Reading an antibody interface, edit by edit

The target is a DUF3562 domain-containing protein from Nocardioides iriomotensis, and the sequence here may be just one domain of it.

Target: MTLASQVAPDEETRVADVRARLRERFPDLDEDLITRAVDEAHRALDGASVRDFVPILVEKRARDVLLEHSRQ

The site is a mostly helical surface that includes a short loop. The binder is an antibody Fv, numbered sequentially along each chain.

Starting binder: VH: EVQLQQSGPELVKPGASVKVSCKASGYDFTIYYIYWVKQNHGESLEWIAYIDPVSGSIFYNQKFQGKATVTLDKSSSTAFMHLNSLTSEDSAVYYCARDAYVPGFWGQGTLVTVSA VL: QAVVTQESALTTSPGETVTLTCRSSTGAITTDNDANWVQEKPDHLFSGLIGVRNIRAPGVPARFSGSLTGDKAVLTITGAQTEDEAIYFCALEYQGQWVFGGGTKLTVL

Folding the sequences together gives this model.
């Protein structure tokens, strides 16, 4: 572990982690779909003044989009 | 201080409808999901739905599709749940809850009694 | 439809460690189930304890911890207090559908 990796991750790093987790959870969905779902969820929160929970809310919103695509 | 203040108890006849309100205060209403939960006669809990105030997207328990409709009004920081075609099986306490690390803060509950 | 099973009742004493379990009828509980723990105190006073990734909700005492152990989700109260007497529900997520367990009544004597 480098010294830099001991610093709390910034929002962009935490959102990248969200993409990785959703790829693992939805292995049969297209990676472009996962990326779009995460990016759209993230942009929808651009106006939020409190940023600490943004990556959690991004993950929940993106997951919900992906669940709708996988429901057949 | 985070508060979810729900509307008062409802006594209604079978076939009627009710609308339960949940007024939020003490936080930014526009960024946290609102969940709705049914407590059957002081015992079991059932999840009904959640709504994302950012996008307006709604996710229903399949059991409650057609029975429950959830909405929100951002200007008043209020979430609503409408229950239609009520029967005695719908008699319960209904809760709203804010989703911060699911679930976080809960309303005080709204008693709905369906009696012939 | 998944069934989520909890002990109906447990008794402990102040200062003791107690574990509450949550089991899924579909098999082992994983991180994809987003196990949650909710406390109901008298007069329908509900509060969330443990959420996503076993994170304690803000203001929840450190004696409460969640984990996945074996095939089940577990809530551990390390050093139980008399105010911990309550009903504890777990909730599991299955592909966007949430299911509550039947709740465990914890008595602290």
């Amino acid at each position: 572990m480098t010294l830099a990796s001991q610093v709390a991750p910034d929002e962009e790093t935490r959102v990248a982690d969200v993409r990785a987790r959703l790829r693992e959870r939805f292995p049969d969905l297209d990676e472009d779909l996962i990326t779009r779902a995460v990016d759209e969820a993230h942009r929808a929160l651009d106006g939020a003044s409190v940023r600490d929970f943004v990556p959690i809310l991004v993950e929940k919103r993106a997951r919900d989009v992906l669940l709708e695509h996988s429901r057949q | 201080e985070v508060q979810l203040q729900q509307s008062g108890p409802e006594l209604v006849k079978p076939g009627a409808s009710v609308k339960v309100s949940c007024k939020a205060s003490g936080y930014d209403f526009t960024i946290y999901y609102i969940y709705w939960v049914k407590q059957n006669h002081g015992e079991s809990l059932e999840w009904i739905a959640y709504i994302d105030p950012v996008s307006g997207s709604i996710f229903y328990n399949q059991k409650f599709q057609g029975k429950a409709t959830v909405t929100l009004d951002k200007s008043s920081s209020t979430a609503f749940m409408h229950l239609n075609s009520l029967t005695s099986e719908d008699s319960a306490v209904y809760y709203c809850a804010r989703d911060a690390y699911v679930p976080g803060f809960w309303g005080q509950g709204t008693l709905v009694t369906v009696s012939a | 439809q998944a069934v989520v099973t909890q002990e109906s009742a447990l008794t402990t004493s102040p200062g003791e460690t107690v574990t509450l379990t949550c089991r899924s009828s579909t098999g082992a509980i994983t991180t994809d189930n987003d196990a949650n723990w909710v406390q109901e105190k008298p007069d329908h006073l509900f509060s969330g304890l443990i959420g996503v990734r076993n994170i304690r909700a803000p203001g929840v005492p450190a004696r409460f911890s969640g984990s996945l152990t074996g095939d089940k989700a577990v809530l551990t109260i390390t050093g139980a207090q008399t105010e911990d007497e309550a009903i504890y529900f777990c909730a599991l997520e299955y592909q966007g559908q949430w299911v509550f367990g039947g709740g465990t009544k914890l008595t602290v004597l």

None of these binders has been made or assayed, so every structure and outcome is computed. Each variant is built on the best design so far, the incumbent, and compared with it. Binder residues are marked heavy-chain or light-chain, and all others belong to the target.

Q: Are heavy-chain Y32I and D52T, taken together, harmful or helpful to the complex?

A: Very harmful, by prediction. In the incumbent, heavy-chain Y32 in CDR-H1 rests against the target's F53, while heavy-chain D52 in CDR-H2 lies along R61 and forms a salt bridge with it. The edits remove an aromatic ring and a negative charge, and the variant cannot be placed on the target with confidence. Either loss could be responsible. The starting design stays.

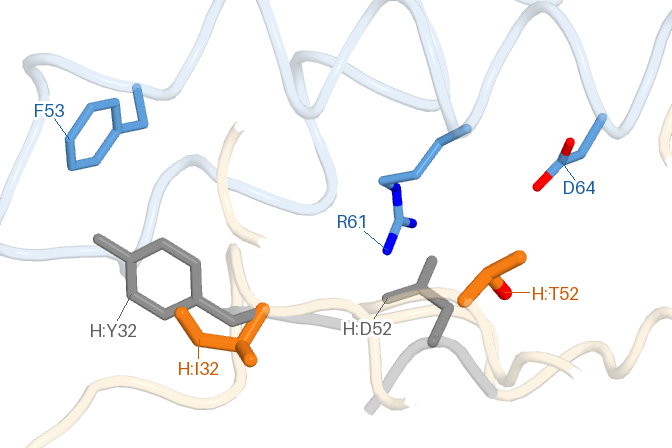
Heavy-chain D52T and Y32I, laid onto the earlier design's pose near target F53, R61 and D64, with old side chains gray, new ones orange and target residues blue. Each close-up shows one of several predicted models, with close polar atoms joined by dashes; only those that persist from model to model count as bonds in the text.

Q: If we swap in heavy-chain D52S and D99T, does the binder hold the target any differently?

A: Yes, it is predicted to hold far less well. Heavy-chain D52 pairs with the target's R61, and heavy-chain D99 in CDR-H3 pairs with K60. Serine and threonine can hydrogen bond but offer no countercharge to these basic neighbours, which plausibly explains why no reliable pose emerges. Both aspartates stay.

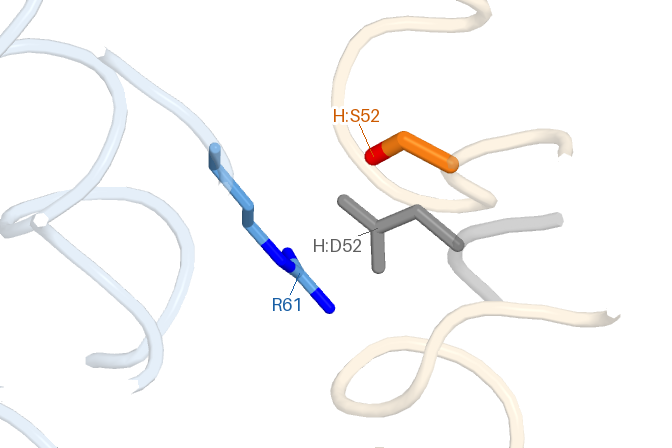
Heavy-chain D52S beside target R61.

Q: What do heavy-chain Y101K and light-chain D32I do to affinity?

A: Predicted affinity falls sharply. Heavy-chain Y101 in CDR-H3 covers the target's F53 and I56, a hydrophobic patch that should suit a ring better than a charged lysine. Light-chain D32 in CDR-L1 lies against R25 with a backbone hydrogen bond, and isoleucine removes the negative charge beside that arginine. The variant's placement is uncertain, the two effects cannot be separated, and neither edit is kept.

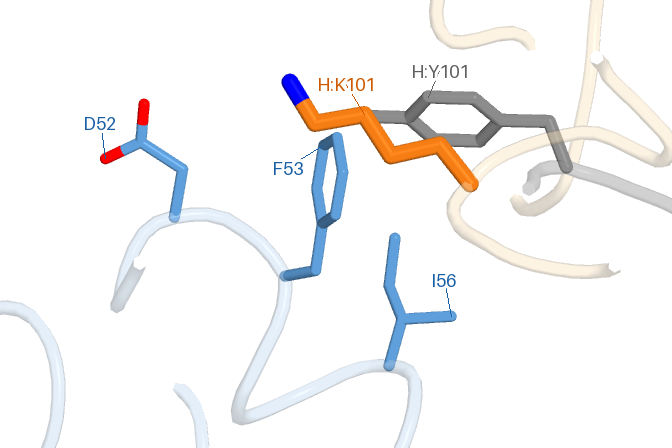
Heavy-chain Y101K with target D52, F53 and I56.

Q: Would you expect heavy-chain D28T with Y50F to improve, impair or maintain binding?

A: It likely impairs binding, the prediction says. Heavy-chain D28 in CDR-H1 has no stable contact, whereas heavy-chain Y50 in CDR-H2 hydrogen bonds to the target's R63 and D64 and leans on D64. Phenylalanine keeps the ring but lacks the hydroxyl, making it the natural suspect. With paired edits and no trustworthy pose, that remains an inference. The incumbent stands.

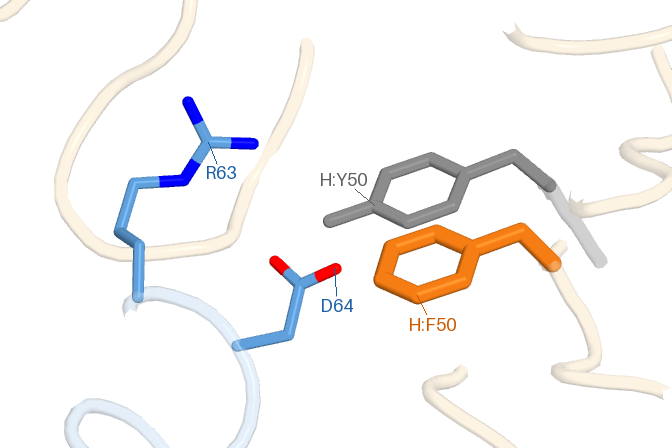
Heavy-chain Y50F beside target R63 and D64.

Q: Are heavy-chain D28N, I31T, V54T and F59Q tolerated without loss of affinity?

A: No, predicted affinity drops. Heavy-chain D28 has no lasting partner, but heavy-chain I31 in CDR-H1 touches the target's A48. In CDR-H2, heavy-chain V54 meets R61 and heavy-chain F59 spans L67, E68 and R71. Making these nonpolar side chains polar may weaken packing in several places, although the variant's pose is too uncertain to show where. None of the edits goes forward.

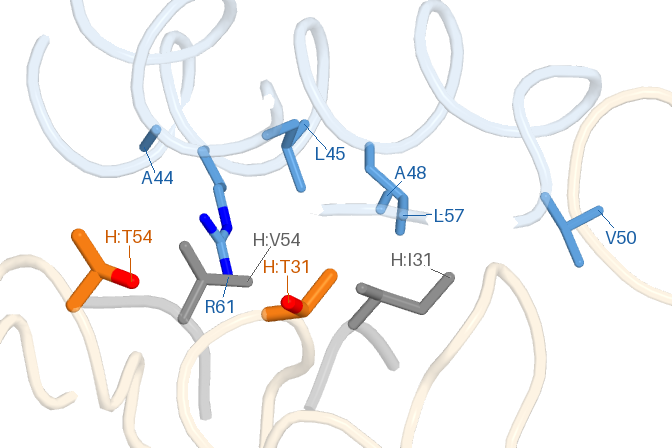
Heavy-chain I31T and V54T among target A44, L45, A48, V50, L57 and R61.

Q: Is heavy-chain Y50T with S55G harmful or helpful?

A: Harmful, as modelled. The short threonine makes no steady contact, so the tyrosine's hydrogen bonds to the target's R63 and D64 disappear. Glycine gives up the faint touch that heavy-chain S55 in CDR-H2 has with R61, and heavy-chain D52 also stops packing against that arginine. Threonine has a hydroxyl, but apparently not the reach to use it. Both edits are dropped.

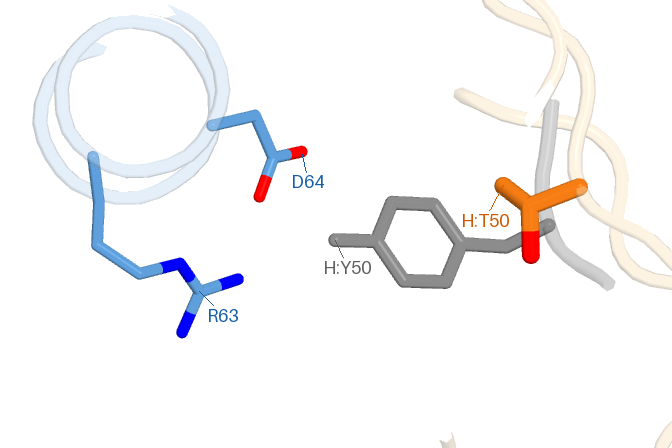
Heavy-chain Y50T beside target R63 and D64.

Q: If we swap in heavy-chain Y50L alone, does the hold change?

A: Yes, the computed hold weakens. Leucine cannot hydrogen bond to the target's R63 or D64 and only grazes K60, while heavy-chain F59 loses its contact with L67. This isolates the position. Together with the phenylalanine and threonine variants, it suggests a need for a hydroxyl carried on a long, rigid side chain. The tyrosine stays.

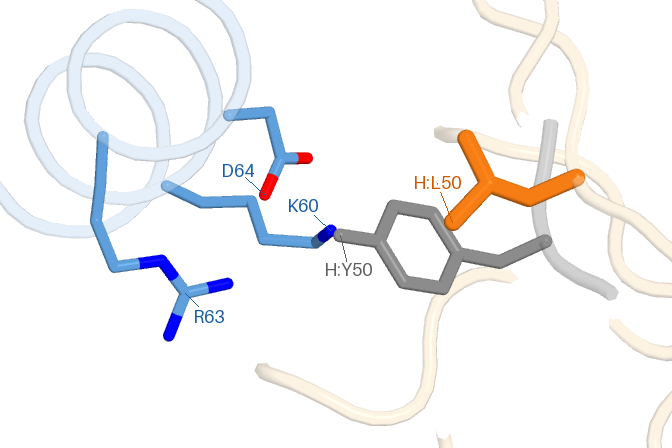
Heavy-chain Y50L with target K60, R63 and D64.

Q: How does heavy-chain I31W affect affinity?

A: Predicted affinity increases. Isoleucine touches only the target's A48, whereas tryptophan spreads across L45, G47 and A48, where a helix runs into the loop. Such small and nonpolar residues plausibly make a good bed for a broad, flat ring. Elsewhere, light-chain R53 comes to rest against R21, and heavy-chain F59 leaves L67. This variant becomes the incumbent.

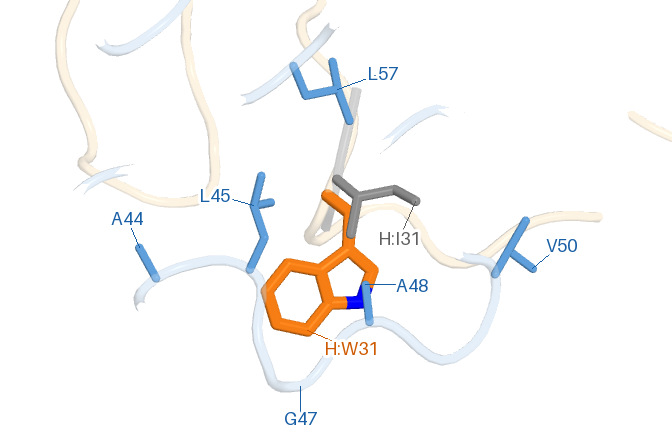
Heavy-chain I31W among target A44, L45, G47, A48, V50 and L57.

Q: Should heavy-chain F59N with light-chain R53D improve, impair or maintain binding?

A: It is predicted to impair binding severely. Light-chain R53 in CDR-L2 sits near the like-charged R21 of the target, so reversing its charge can look attractive. But it also packs against R21 and forms a salt bridge with E59, which aspartate would be expected to repel. Meanwhile, asparagine removes the heavy-chain F59 ring that now lies on D64. No dependable pose results, either edit may be at fault, and the incumbent remains.

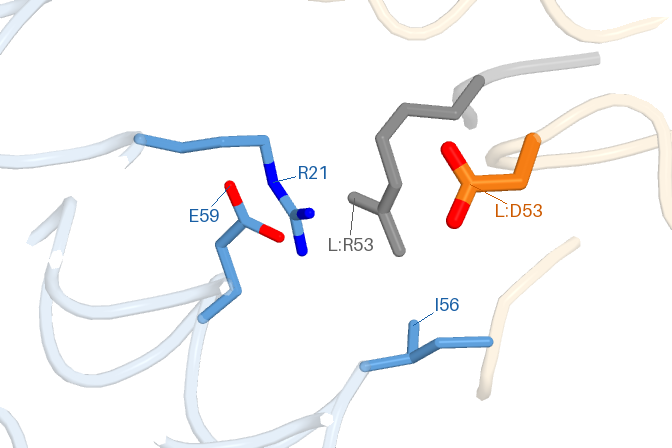
Light-chain R53D with target R21, I56 and E59.

Q: Are heavy-chain G104E and light-chain G96Q tolerated?

A: Yes, and predicted affinity even improves. Light-chain G96 in CDR-L3 only brushes the target's L67, while glutamine packs against D64 and L67 and hydrogen bonds to D64 and R71. An amide can both donate and accept, which suits this mix of charges. Heavy-chain position 104 in CDR-H3 goes from no stable contact to skimming F53. Heavy-chain Y33 also gains a hydrogen bond to the backbone of R61, and heavy-chain A100 a backbone hydrogen bond with K60. The glutamine has the richer contacts, but it is not tested alone. Both edits enter the incumbent.

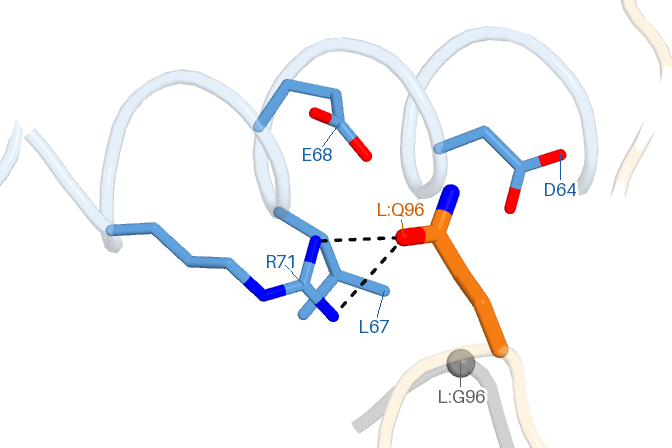
Light-chain G96Q with target D64, L67, E68 and R71.

Q: Is heavy-chain D28E harmful or helpful?

A: Neither, as the prediction is roughly neutral. The longer glutamate reaches the target's loop where aspartate does not, lying against S49 and hydrogen bonding to its side chain and backbone. These new contacts bring no clear gain, perhaps because they merely replace hydrogen bonds to water. The incumbent is unchanged.

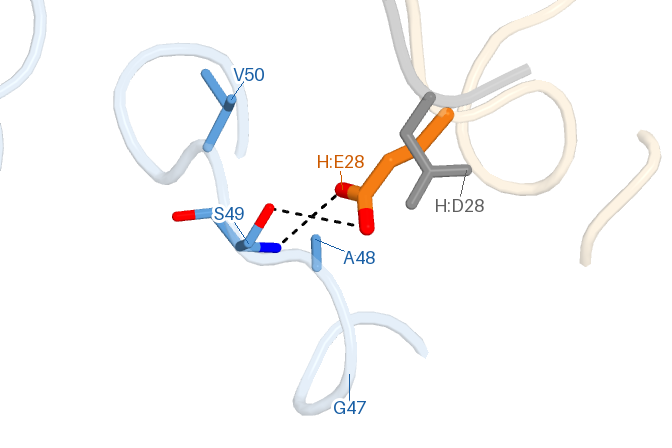
Heavy-chain D28E beside target G47, A48, S49 and V50.

Q: If we swap in heavy-chain D28E, V54I and I58T along with light-chain D34E, does the binder hold on differently?

A: Yes, it is predicted to hold better. Heavy-chain E28 again meets the target's S49. Heavy-chain I54 keeps the valine's contacts with A44 and R61 and extends to L45. Heavy-chain position 58 in CDR-H2 has no steady contact either way. In CDR-L1, light-chain E34 keeps the aspartate's salt bridge to R63 and also reaches K60.

There are losses too: the hydrogen bond from heavy-chain Y33 to the R61 backbone, the packing of heavy-chain D52 on R61, and the salt bridge from light-chain E93 to R63. Since heavy-chain D28E is neutral alone, the extra reach of heavy-chain I54 and light-chain E34 is a reasonable explanation, though neither is isolated. All four edits are carried forward.

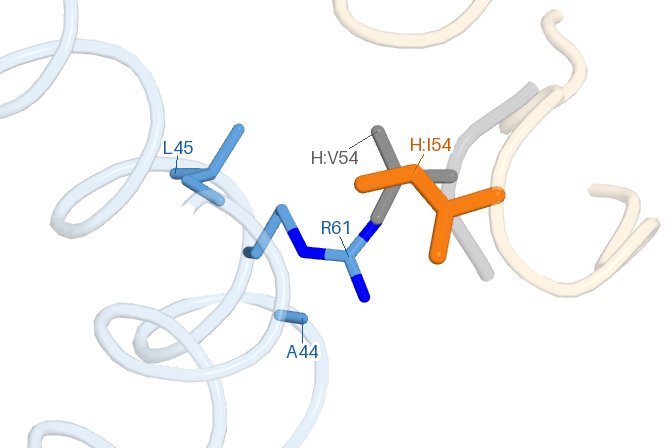
Heavy-chain V54I with target A44, L45 and R61.

Q: What is the effect of heavy-chain Y33L on affinity?

A: Computed affinity decreases greatly. This CDR-H1 tyrosine lies against the target's R61 and hydrogen bonds to D64. Leucine does neither, settling against K60. Heavy-chain Y32 also loses contact with L57, and light-chain Q96 loses its hydrogen bond to D64. The ring and hydroxyl seem to support the surrounding interface, and the tyrosine is retained.

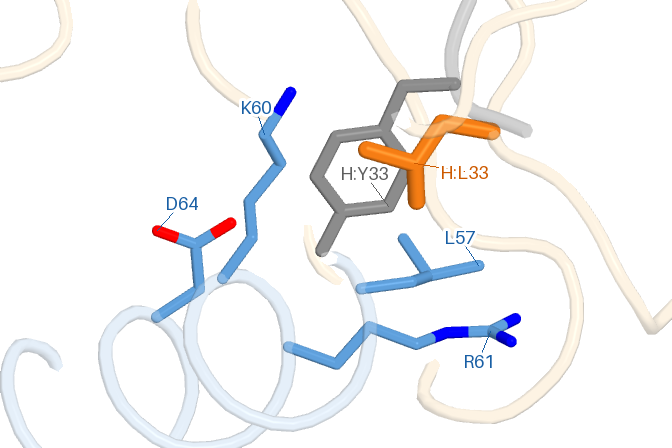
Heavy-chain Y33L with target L57, K60, R61 and D64.

Q: Does heavy-chain Y101W improve, impair or maintain binding?

A: It likely impairs binding in the model. Tryptophan still covers the target's F53 and I56, but the backbone hydrogen bond from this position to K60 is gone, as is the salt bridge between light-chain E34 and K60. Heavy-chain Y50 gains a hydrogen bond to R63, apparently too little to compensate. The bulkier ring may disturb the arrangement around K60, and the edit is left behind.

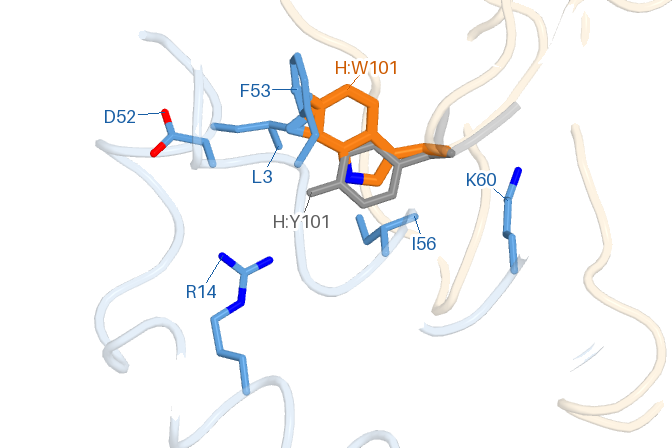
Heavy-chain Y101W with target L3, R14, D52, F53, I56 and K60.

Q: Is light-chain E93M tolerated without loss of affinity?

A: Yes, and the predicted affinity rises. This CDR-L3 glutamate forms a salt bridge with the target's R25, whereas methionine packs along R63. Light-chain E34 takes over the pairing with R25 and lets go of K60. One reading is that the area has an acid to spare, so a flexible nonpolar side chain against the arginine's stem serves better. This variant becomes the incumbent.

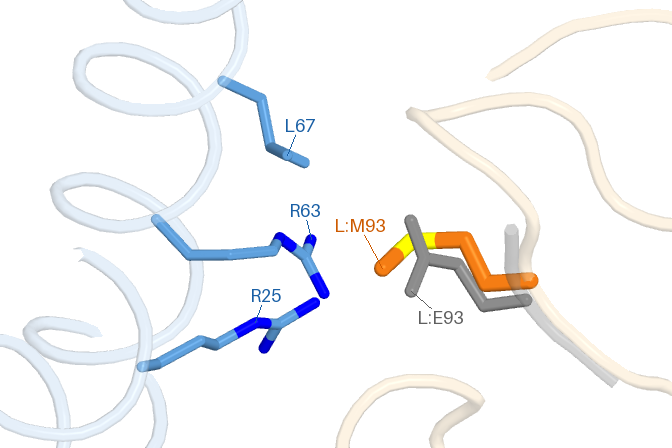
Light-chain E93M with target R25, R63 and L67.

That incumbent is the best design overall, predicted to bind far better than the start and with a confidently modelled interface. It carries heavy-chain D28E, I31W, V54I, I58T and G104E, and light-chain D34E, E93M and G96Q.

Final binder: VH: EVQLQQSGPELVKPGASVKVSCKASGYEFTWYYIYWVKQNHGESLEWIAYIDPISGSTFYNQKFQGKATVTLDKSSSTAFMHLNSLTSEDSAVYYCARDAYVPEFWGQGTLVTVSA VL: QAVVTQESALTTSPGETVTLTCRSSTGAITTDNEANWVQEKPDHLFSGLIGVRNIRAPGVPARFSGSLTGDKAVLTITGAQTEDEAIYFCALMYQQQWVFGGGTKLTVL

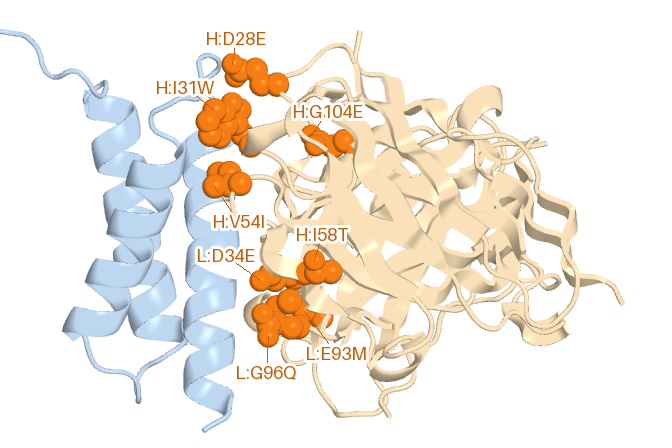
The whole final complex, with the target pale blue, the binder pale orange and side chains that differ from the start as orange spheres.

So what does this target want? The predictions favor tyrosines at heavy-chain 33 and 50, with their hydroxyls on the target's D64, and tyrosine at heavy-chain 101 over F53 and I56. They favor tryptophan at heavy-chain 31 across L45, G47 and A48, and methionine at light-chain 93 along R63.

With less certainty, since the evidence comes from combined edits, they favor acids at heavy-chain 52 and 99 facing R61 and K60, and at light-chain 32 and 34 facing R25 and R63. The same caution applies to aromatic rings at heavy-chain 32 and 59, isoleucine at heavy-chain 54, arginine at light-chain 53 opposite E59, and glutamine at light-chain 96 between D64 and R71.

They argue against replacing the tyrosines that reach D64, enlarging or charging heavy-chain 101, stripping the acids that face K60 and R61, and assuming that every added hydrogen bond or salt bridge pays its way.